User: The target is the H/ACA RNA-protein complex protein Gar1 from Candidatus Methanomethylophilaceae archaeon.

Target sequence: MDYLGEVETITHDGKIIVRAVTTPDVNNTVFDSLEHKIGTVKRVFGPVDSPYVTVLPTTKADLNGYLNKKTYFKGENRNGKDKGRRGRN

Starting antibody Fv, numbered sequentially along each chain: VH: EVQLVQSGGGLVKPGGSLRLSCAASGITLSNYAMSWVRQAPGKGLEWVSVIFTTGSTYYADSVKGRFTISRDNSKNTLYLQMNSLRAEDTAVYYCARSSYDPAEPGVMEYWGQGTLVTVSS VL: DIQMTQSPSSLSASVGDRVTITCRASQSIRNFLNWYQQKPGKAPKLLIYAASNLQSGVPSRFSGSGSETEFTLTISSLHPDDFATYYCQQTFRLSSPTFGQGTKVEIK

Advisor: All structures and binding outcomes here are computed, and none is measured.

User: Round one is heavy F52Y, in CDR-H2. What happens?

Advisor: Predicted binding is greatly reduced, so the starting design remains the incumbent. Heavy F52 rests against target M1, L34 and E35, whereas the tyrosine variant has no reliable placement. The added hydroxyl may be hard to fit into this partly nonpolar spot.

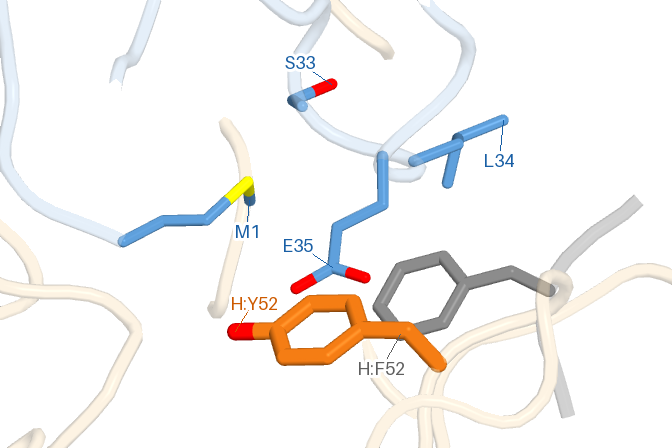
Heavy F52Y near target M1, S33, L34 and E35, with the old side chain gray, the new one orange and target residues blue. Here and below, any dashes link polar atoms that lie close in one sampled model; the discussion ignores those that don't recur across predictions.

User: What about heavy S56E, in the same loop?

Advisor: It comes out far behind in the prediction and is dropped. The serine hydrogen-bonds to target E35, and with glutamate the complex cannot be modelled with confidence. Repulsion between neighboring carboxylates is a likely cause.

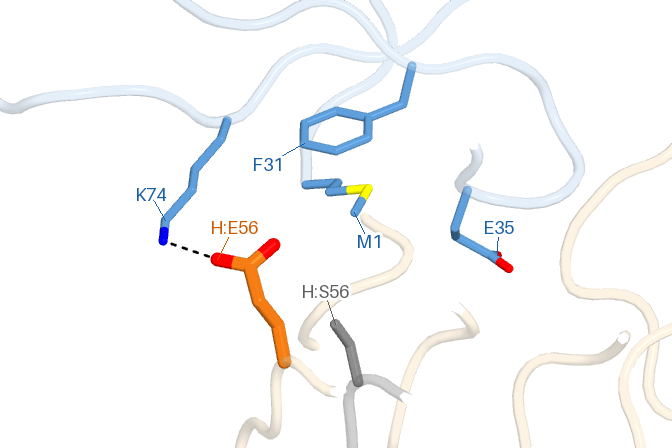
Heavy S56E with target M1, F31, E35 and K74.

User: How does light F32I, in CDR-L1, fare?

Advisor: It is predicted to be tolerated, with no gain, so the incumbent stays. The phenylalanine touches target Y3 and K70, while isoleucine reaches only Y3. Heavy P105 picks up target Y72. An aromatic ring seems dispensable at light 32.

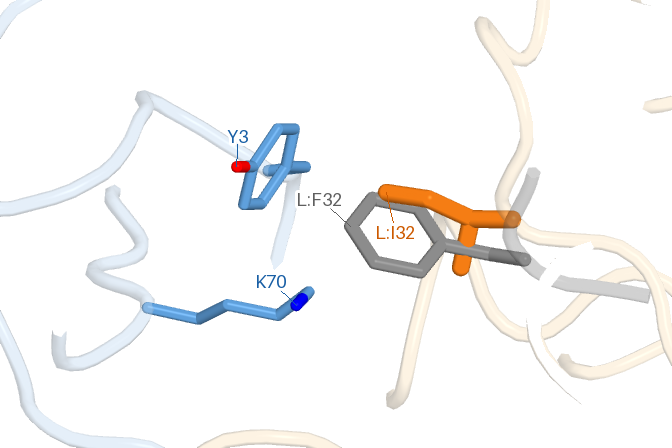
Light F32I with target Y3 and K70.

User: And heavy T54F, in CDR-H2?

Advisor: Predicted binding is essentially unchanged, and the mutation is not kept. Threonine hydrogen-bonds to target E35 and lies against E35 and H36. Phenylalanine retains only H36, and the backbone hydrogen bond from heavy A103 to target K70 also goes. The contacts do not explain why these losses cost so little.

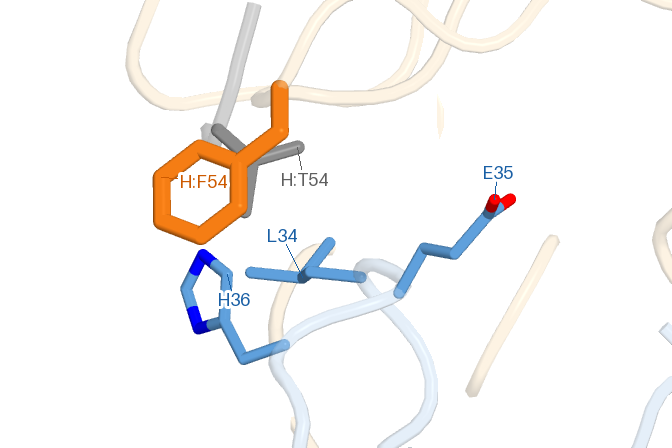
Heavy T54F with target L34, E35 and H36.

User: What does heavy Y58R + light R93E do?

Advisor: The pair is predicted to be severely damaging and is discarded. In the incumbent, heavy Y58 hydrogen-bonds to target E35 and K74, and light R93 forms a salt bridge with target D2. The variant's binding mode is uncertain. Arginine might repel K74 and glutamate might repel D2, but this round cannot separate the two.

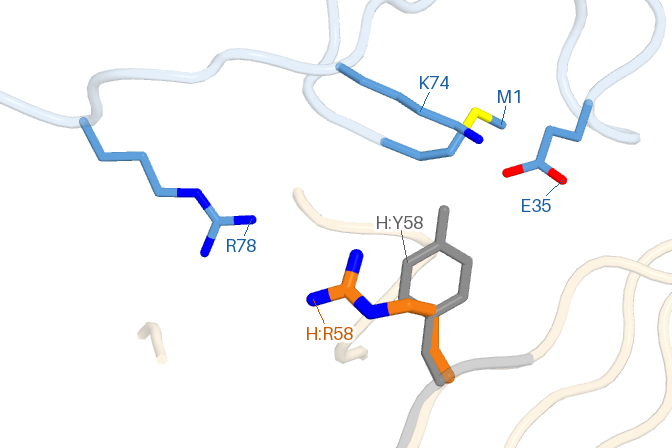
Heavy Y58R, laid onto the earlier design's pose, with target M1, E35, K74 and R78.

User: Next is light L94P, in CDR-L3.

Advisor: Predicted affinity is much lower, so leucine stays. Light L94 makes a backbone-to-backbone hydrogen bond with target M1 and nestles against M1, S33 and Y72. No dependable pose emerges with proline, which lacks an amide hydrogen and restricts the backbone, so it could disturb both the bond and the fit.

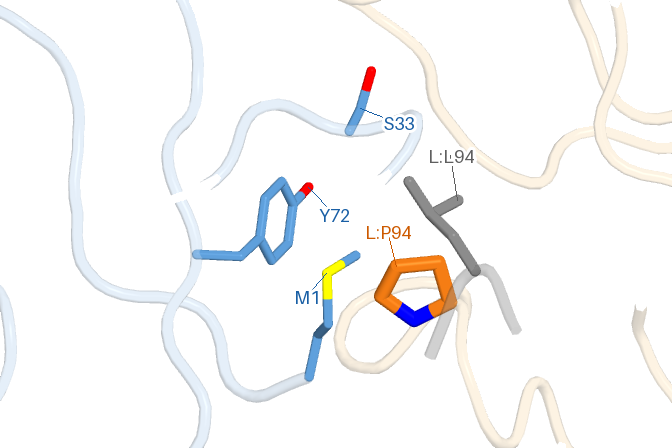
Light L94P with target M1, S33 and Y72.

User: What about light L94K?

Advisor: This is also far behind in the prediction and is rejected. Lysine has an ordinary backbone, yet the placement is again unreliable. Together, the two substitutions suggest that leucine's nonpolar fit among target M1, S33 and Y72 matters in itself.

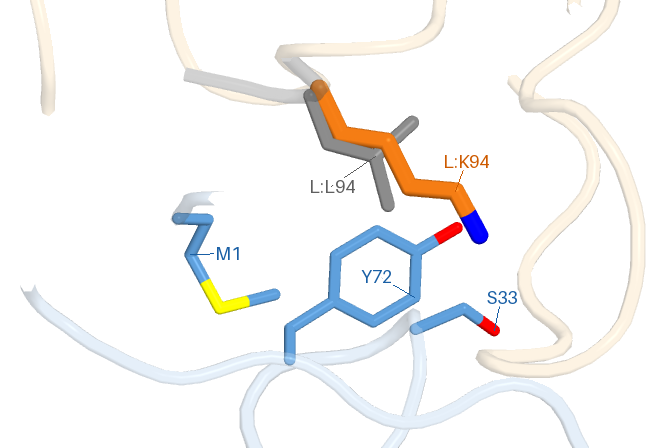
Light L94K, laid onto the earlier design's pose, with target M1, S33 and Y72.

User: How does heavy P102D, in CDR-H3, turn out?

Advisor: It is predicted to be advantageous and becomes the incumbent. Aspartate keeps the proline's contact with target K69 and adds a hydrogen bond from its backbone to target K70. Removing the proline ring may free the loop, and a negative charge plausibly suits these lysines, although it forms no salt bridge in the model.

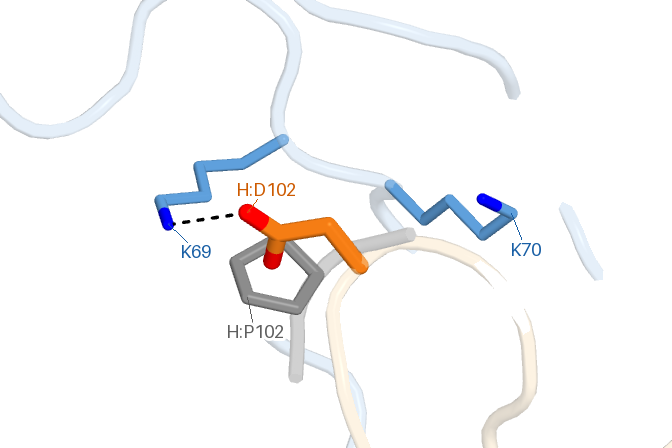
Heavy P102D with target K69 and K70.

User: On that design, what about heavy Y100R + light R30H?

Advisor: Predicted binding is greatly improved, and both mutations are carried forward. Heavy Y100 only grazes target S33 and L34, and the arginine has no consistent target contact. Light R30 touches target Y3 and V21, while histidine keeps just V21. Light F92 gains contact with target D2. These modest changes do not account for so large a gain, and neither mutation can be credited alone.

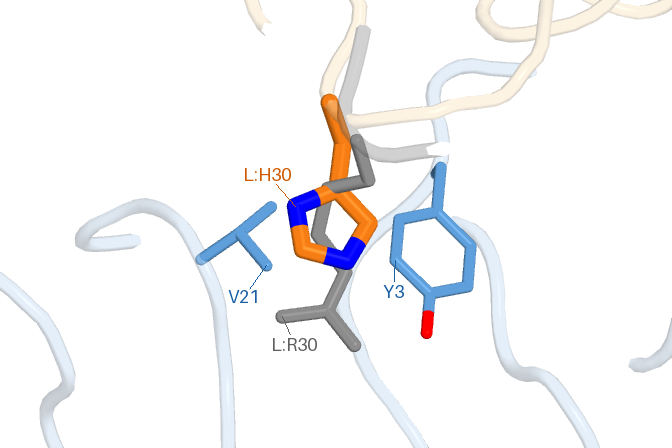
Light R30H with target Y3 and V21.

User: And heavy D102L + light S95Y?

Advisor: The pair comes out behind in the prediction, and the incumbent holds. Leucine extends the contact with target K69 to D32 and L34 and forms a backbone-to-backbone bond with K70. Tyrosine trades the serine's hydrogen bond to the target M1 backbone for one to E35, and leans on both residues.

Elsewhere, heavy F52 loses target M1, heavy T54 loses target H36, and light F92 loses target D2. The new contacts may come at the expense of the existing fit, though either mutation could be responsible.

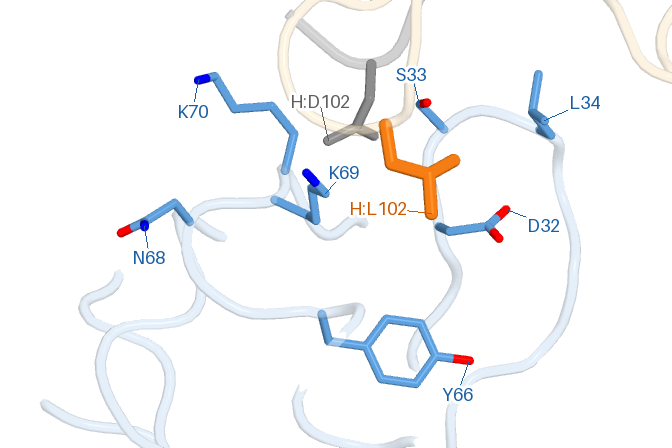
Heavy D102L with target D32, L34, K69 and K70 among the residues drawn.

User: What happens with light F92Y, in CDR-L3?

Advisor: Predicted affinity falls sharply, so phenylalanine is retained. It lies against target D2, Y3 and V21 and shares a backbone hydrogen bond with Y3. Tyrosine keeps only the Y3 interactions, and the pose shifts: heavy R100 meets target L34, while heavy A103 loses its bond to target K70. The site may have no room for the hydroxyl.

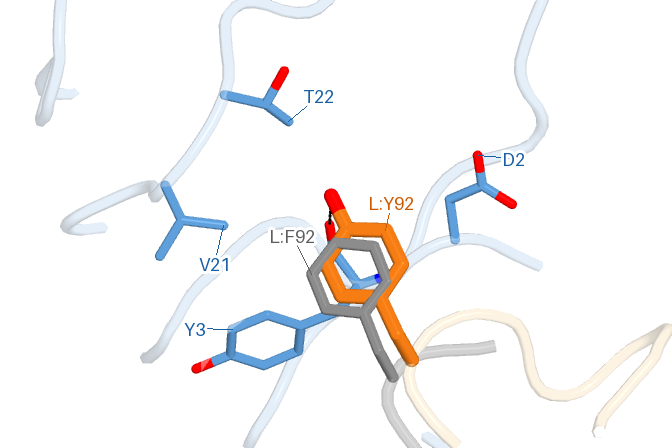
Light F92Y with target D2, Y3, V21 and T22.

User: What about heavy T54S?

Advisor: It comes out ahead in the prediction, making it the new incumbent. Serine gives up the threonine's contact with target H36 but stays against E35, now hydrogen-bonding to that residue's backbone. It also gains a backbone-to-backbone bond with target L34. Losing the methyl group may let the two backbones align better.

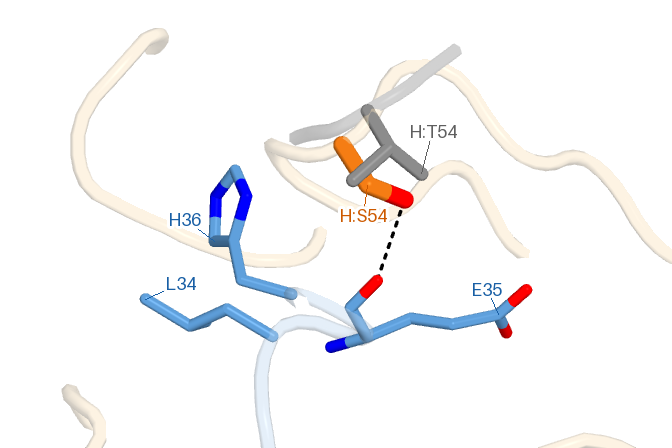
Heavy T54S with target L34, E35 and H36.

User: How does heavy Y58N fare?

Advisor: It is predicted to be highly damaging and is set aside. Tyrosine rests on target E35 and hydrogen-bonds to both E35 and K74, whereas asparagine makes no lasting target contact. It is polar but probably too short to reach them.

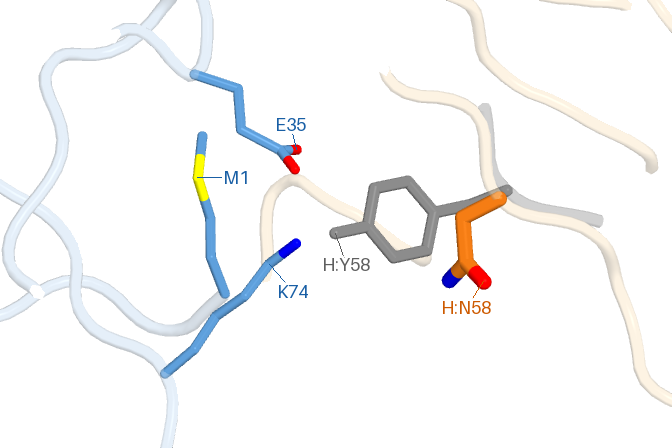
Heavy Y58N with target M1, E35 and K74.

User: What does light F32I do on the current incumbent?

Advisor: Once more, predicted binding is about the same, and the mutation is left out. Isoleucine again keeps target Y3 and loses K70, so the intervening mutations do not alter its effect.

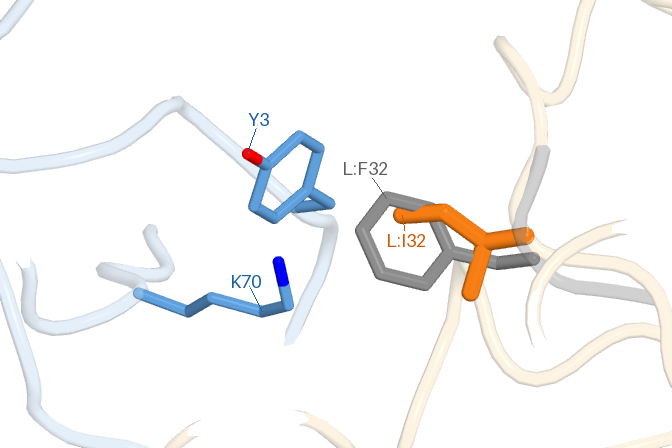
Light F32I with target Y3 and K70.

User: And light F32L?

Advisor: Predicted affinity is higher, and this design takes over as the incumbent. Leucine preserves the contacts with both target Y3 and K70. Light H30 gains target Y3, while light S95 no longer rests against target M1. Branching farther from the backbone than isoleucine, leucine may keep phenylalanine's reach with less bulk.

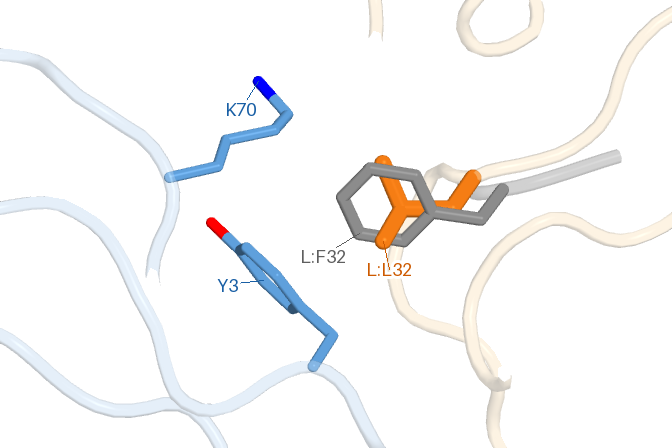
Light F32L with target Y3 and K70.

User: What comes of heavy S54R + light F92R?

Advisor: Predicted binding is reduced, and neither mutation is adopted. Heavy R54 touches target H36 but loses the serine's backbone bond with L34 and its contact with E35. Light R92 keeps the backbone bond with target Y3 but loses the ring's contacts with D2 and Y3, and light H30 also leaves Y3. Neither arginine forms a salt bridge with the nearby target acids, and either could explain the decline.

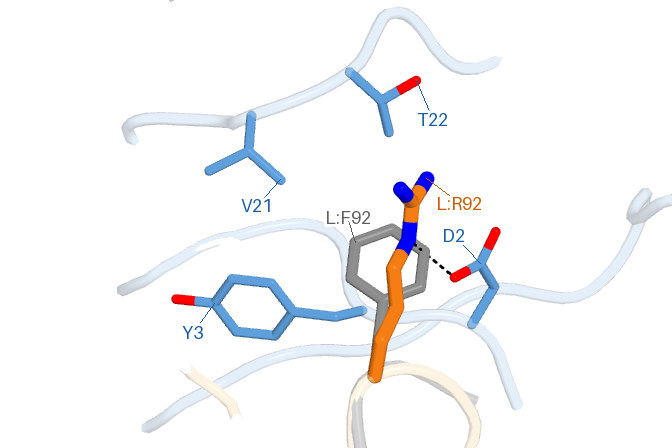
Light F92R with target D2, Y3, V21 and T22.

User: What about heavy F52K + heavy D101E?

Advisor: The prediction puts this pair far behind, leaving the incumbent in place. Lysine keeps target E35 and hydrogen-bonds to the S33 backbone, but loses the ring's contacts with M1 and L34. At heavy 101, the backbone bond moves from target K69 to S33, and the glutamate touches L34.

Heavy S54 gains a hydrogen bond to target E35 but loses its bond to L34, and heavy T53 loses its bonds to target L34 and H36. Disruption of this CDR-H2 network is a plausible cause, though it cannot be pinned on one mutation.

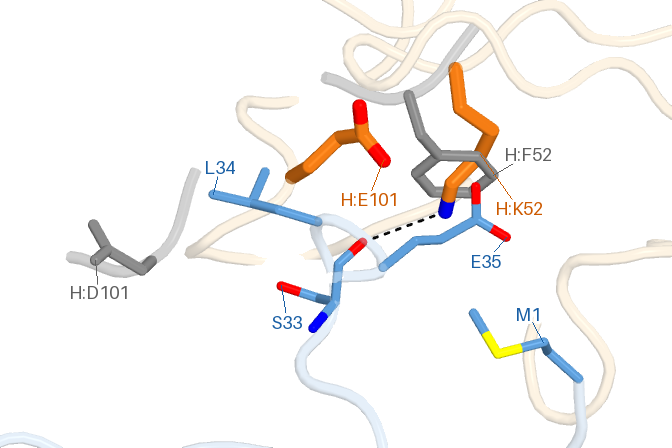
Heavy F52K + heavy D101E with target M1, S33, L34 and E35.

User: And heavy S56H?

Advisor: It is predicted to be tolerated without benefit, so serine stays. Histidine keeps the hydrogen bond to target E35 and also lies against it, while heavy S54 gains a bond to E35. Since a larger residue fits here, glutamate's earlier penalty more likely reflects charge than size.

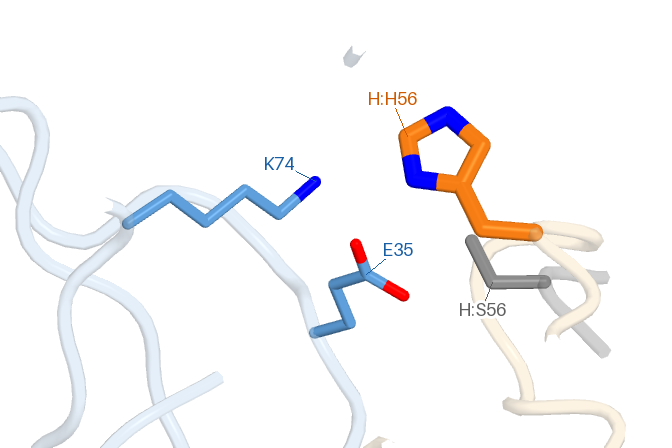
Heavy S56H with target E35 and K74.

User: Which design is best overall?

Advisor: The one carrying heavy T54S + Y100R + P102D and light R30H + F32L. It comes out far ahead of the start in the prediction, with a confidently modelled interface.

Its sequence is: VH: EVQLVQSGGGLVKPGGSLRLSCAASGITLSNYAMSWVRQAPGKGLEWVSVIFTSGSTYYADSVKGRFTISRDNSKNTLYLQMNSLRAEDTAVYYCARSSRDDAEPGVMEYWGQGTLVTVSS VL: DIQMTQSPSSLSASVGDRVTITCRASQSIHNLLNWYQQKPGKAPKLLIYAASNLQSGVPSRFSGSGSETEFTLTISSLHPDDFATYYCQQTFRLSSPTFGQGTKVEIK

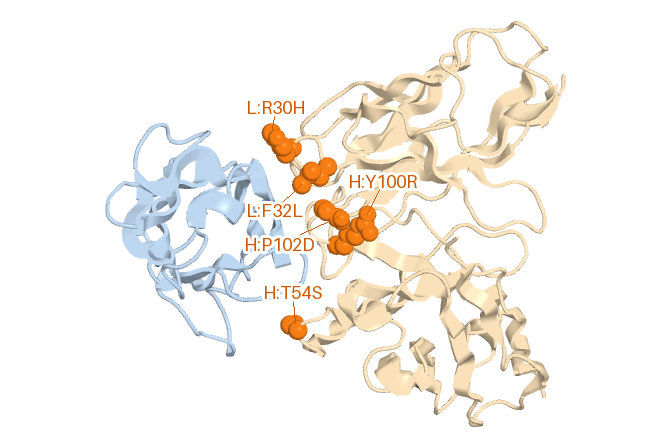
The whole final complex, with the target pale blue, the binder pale orange and side chains that differ from the start as orange spheres.

User: What does this target want from a binder?

Advisor: Around target L34, E35 and H36, the predictions favor phenylalanine at heavy 52 beside a set of hydrogen-bonding residues: threonine at heavy 53, a small serine at heavy 54, serine or histidine at heavy 56, and tyrosine at heavy 58, long enough to bridge target E35 and K74.

Along target M1, D2 and Y3, they favor backbone pairing supported by nonpolar side chains, with phenylalanine at light 92 and leucine at light 94 and light 32. Light R93 supplies a salt bridge to target D2, and light S95 bonds to the M1 backbone.

Near target K69 and K70, the favored CDR-H3 is acidic. Heavy D101 bonds to K69 through its backbone, heavy E104 forms a salt bridge with K70, and heavy P105 rests on target S33, K70 and Y72. Aspartate is preferred to proline at heavy 102, though it has no steady contact in the final model. Heavy R100 and light H30 are supported only as a pair.

The predictions argue against tyrosine at heavy 52 or light 92, glutamate at heavy 56, asparagine at heavy 58, and proline or lysine at light 94. They also caution against adding contacts at the expense of those already in place.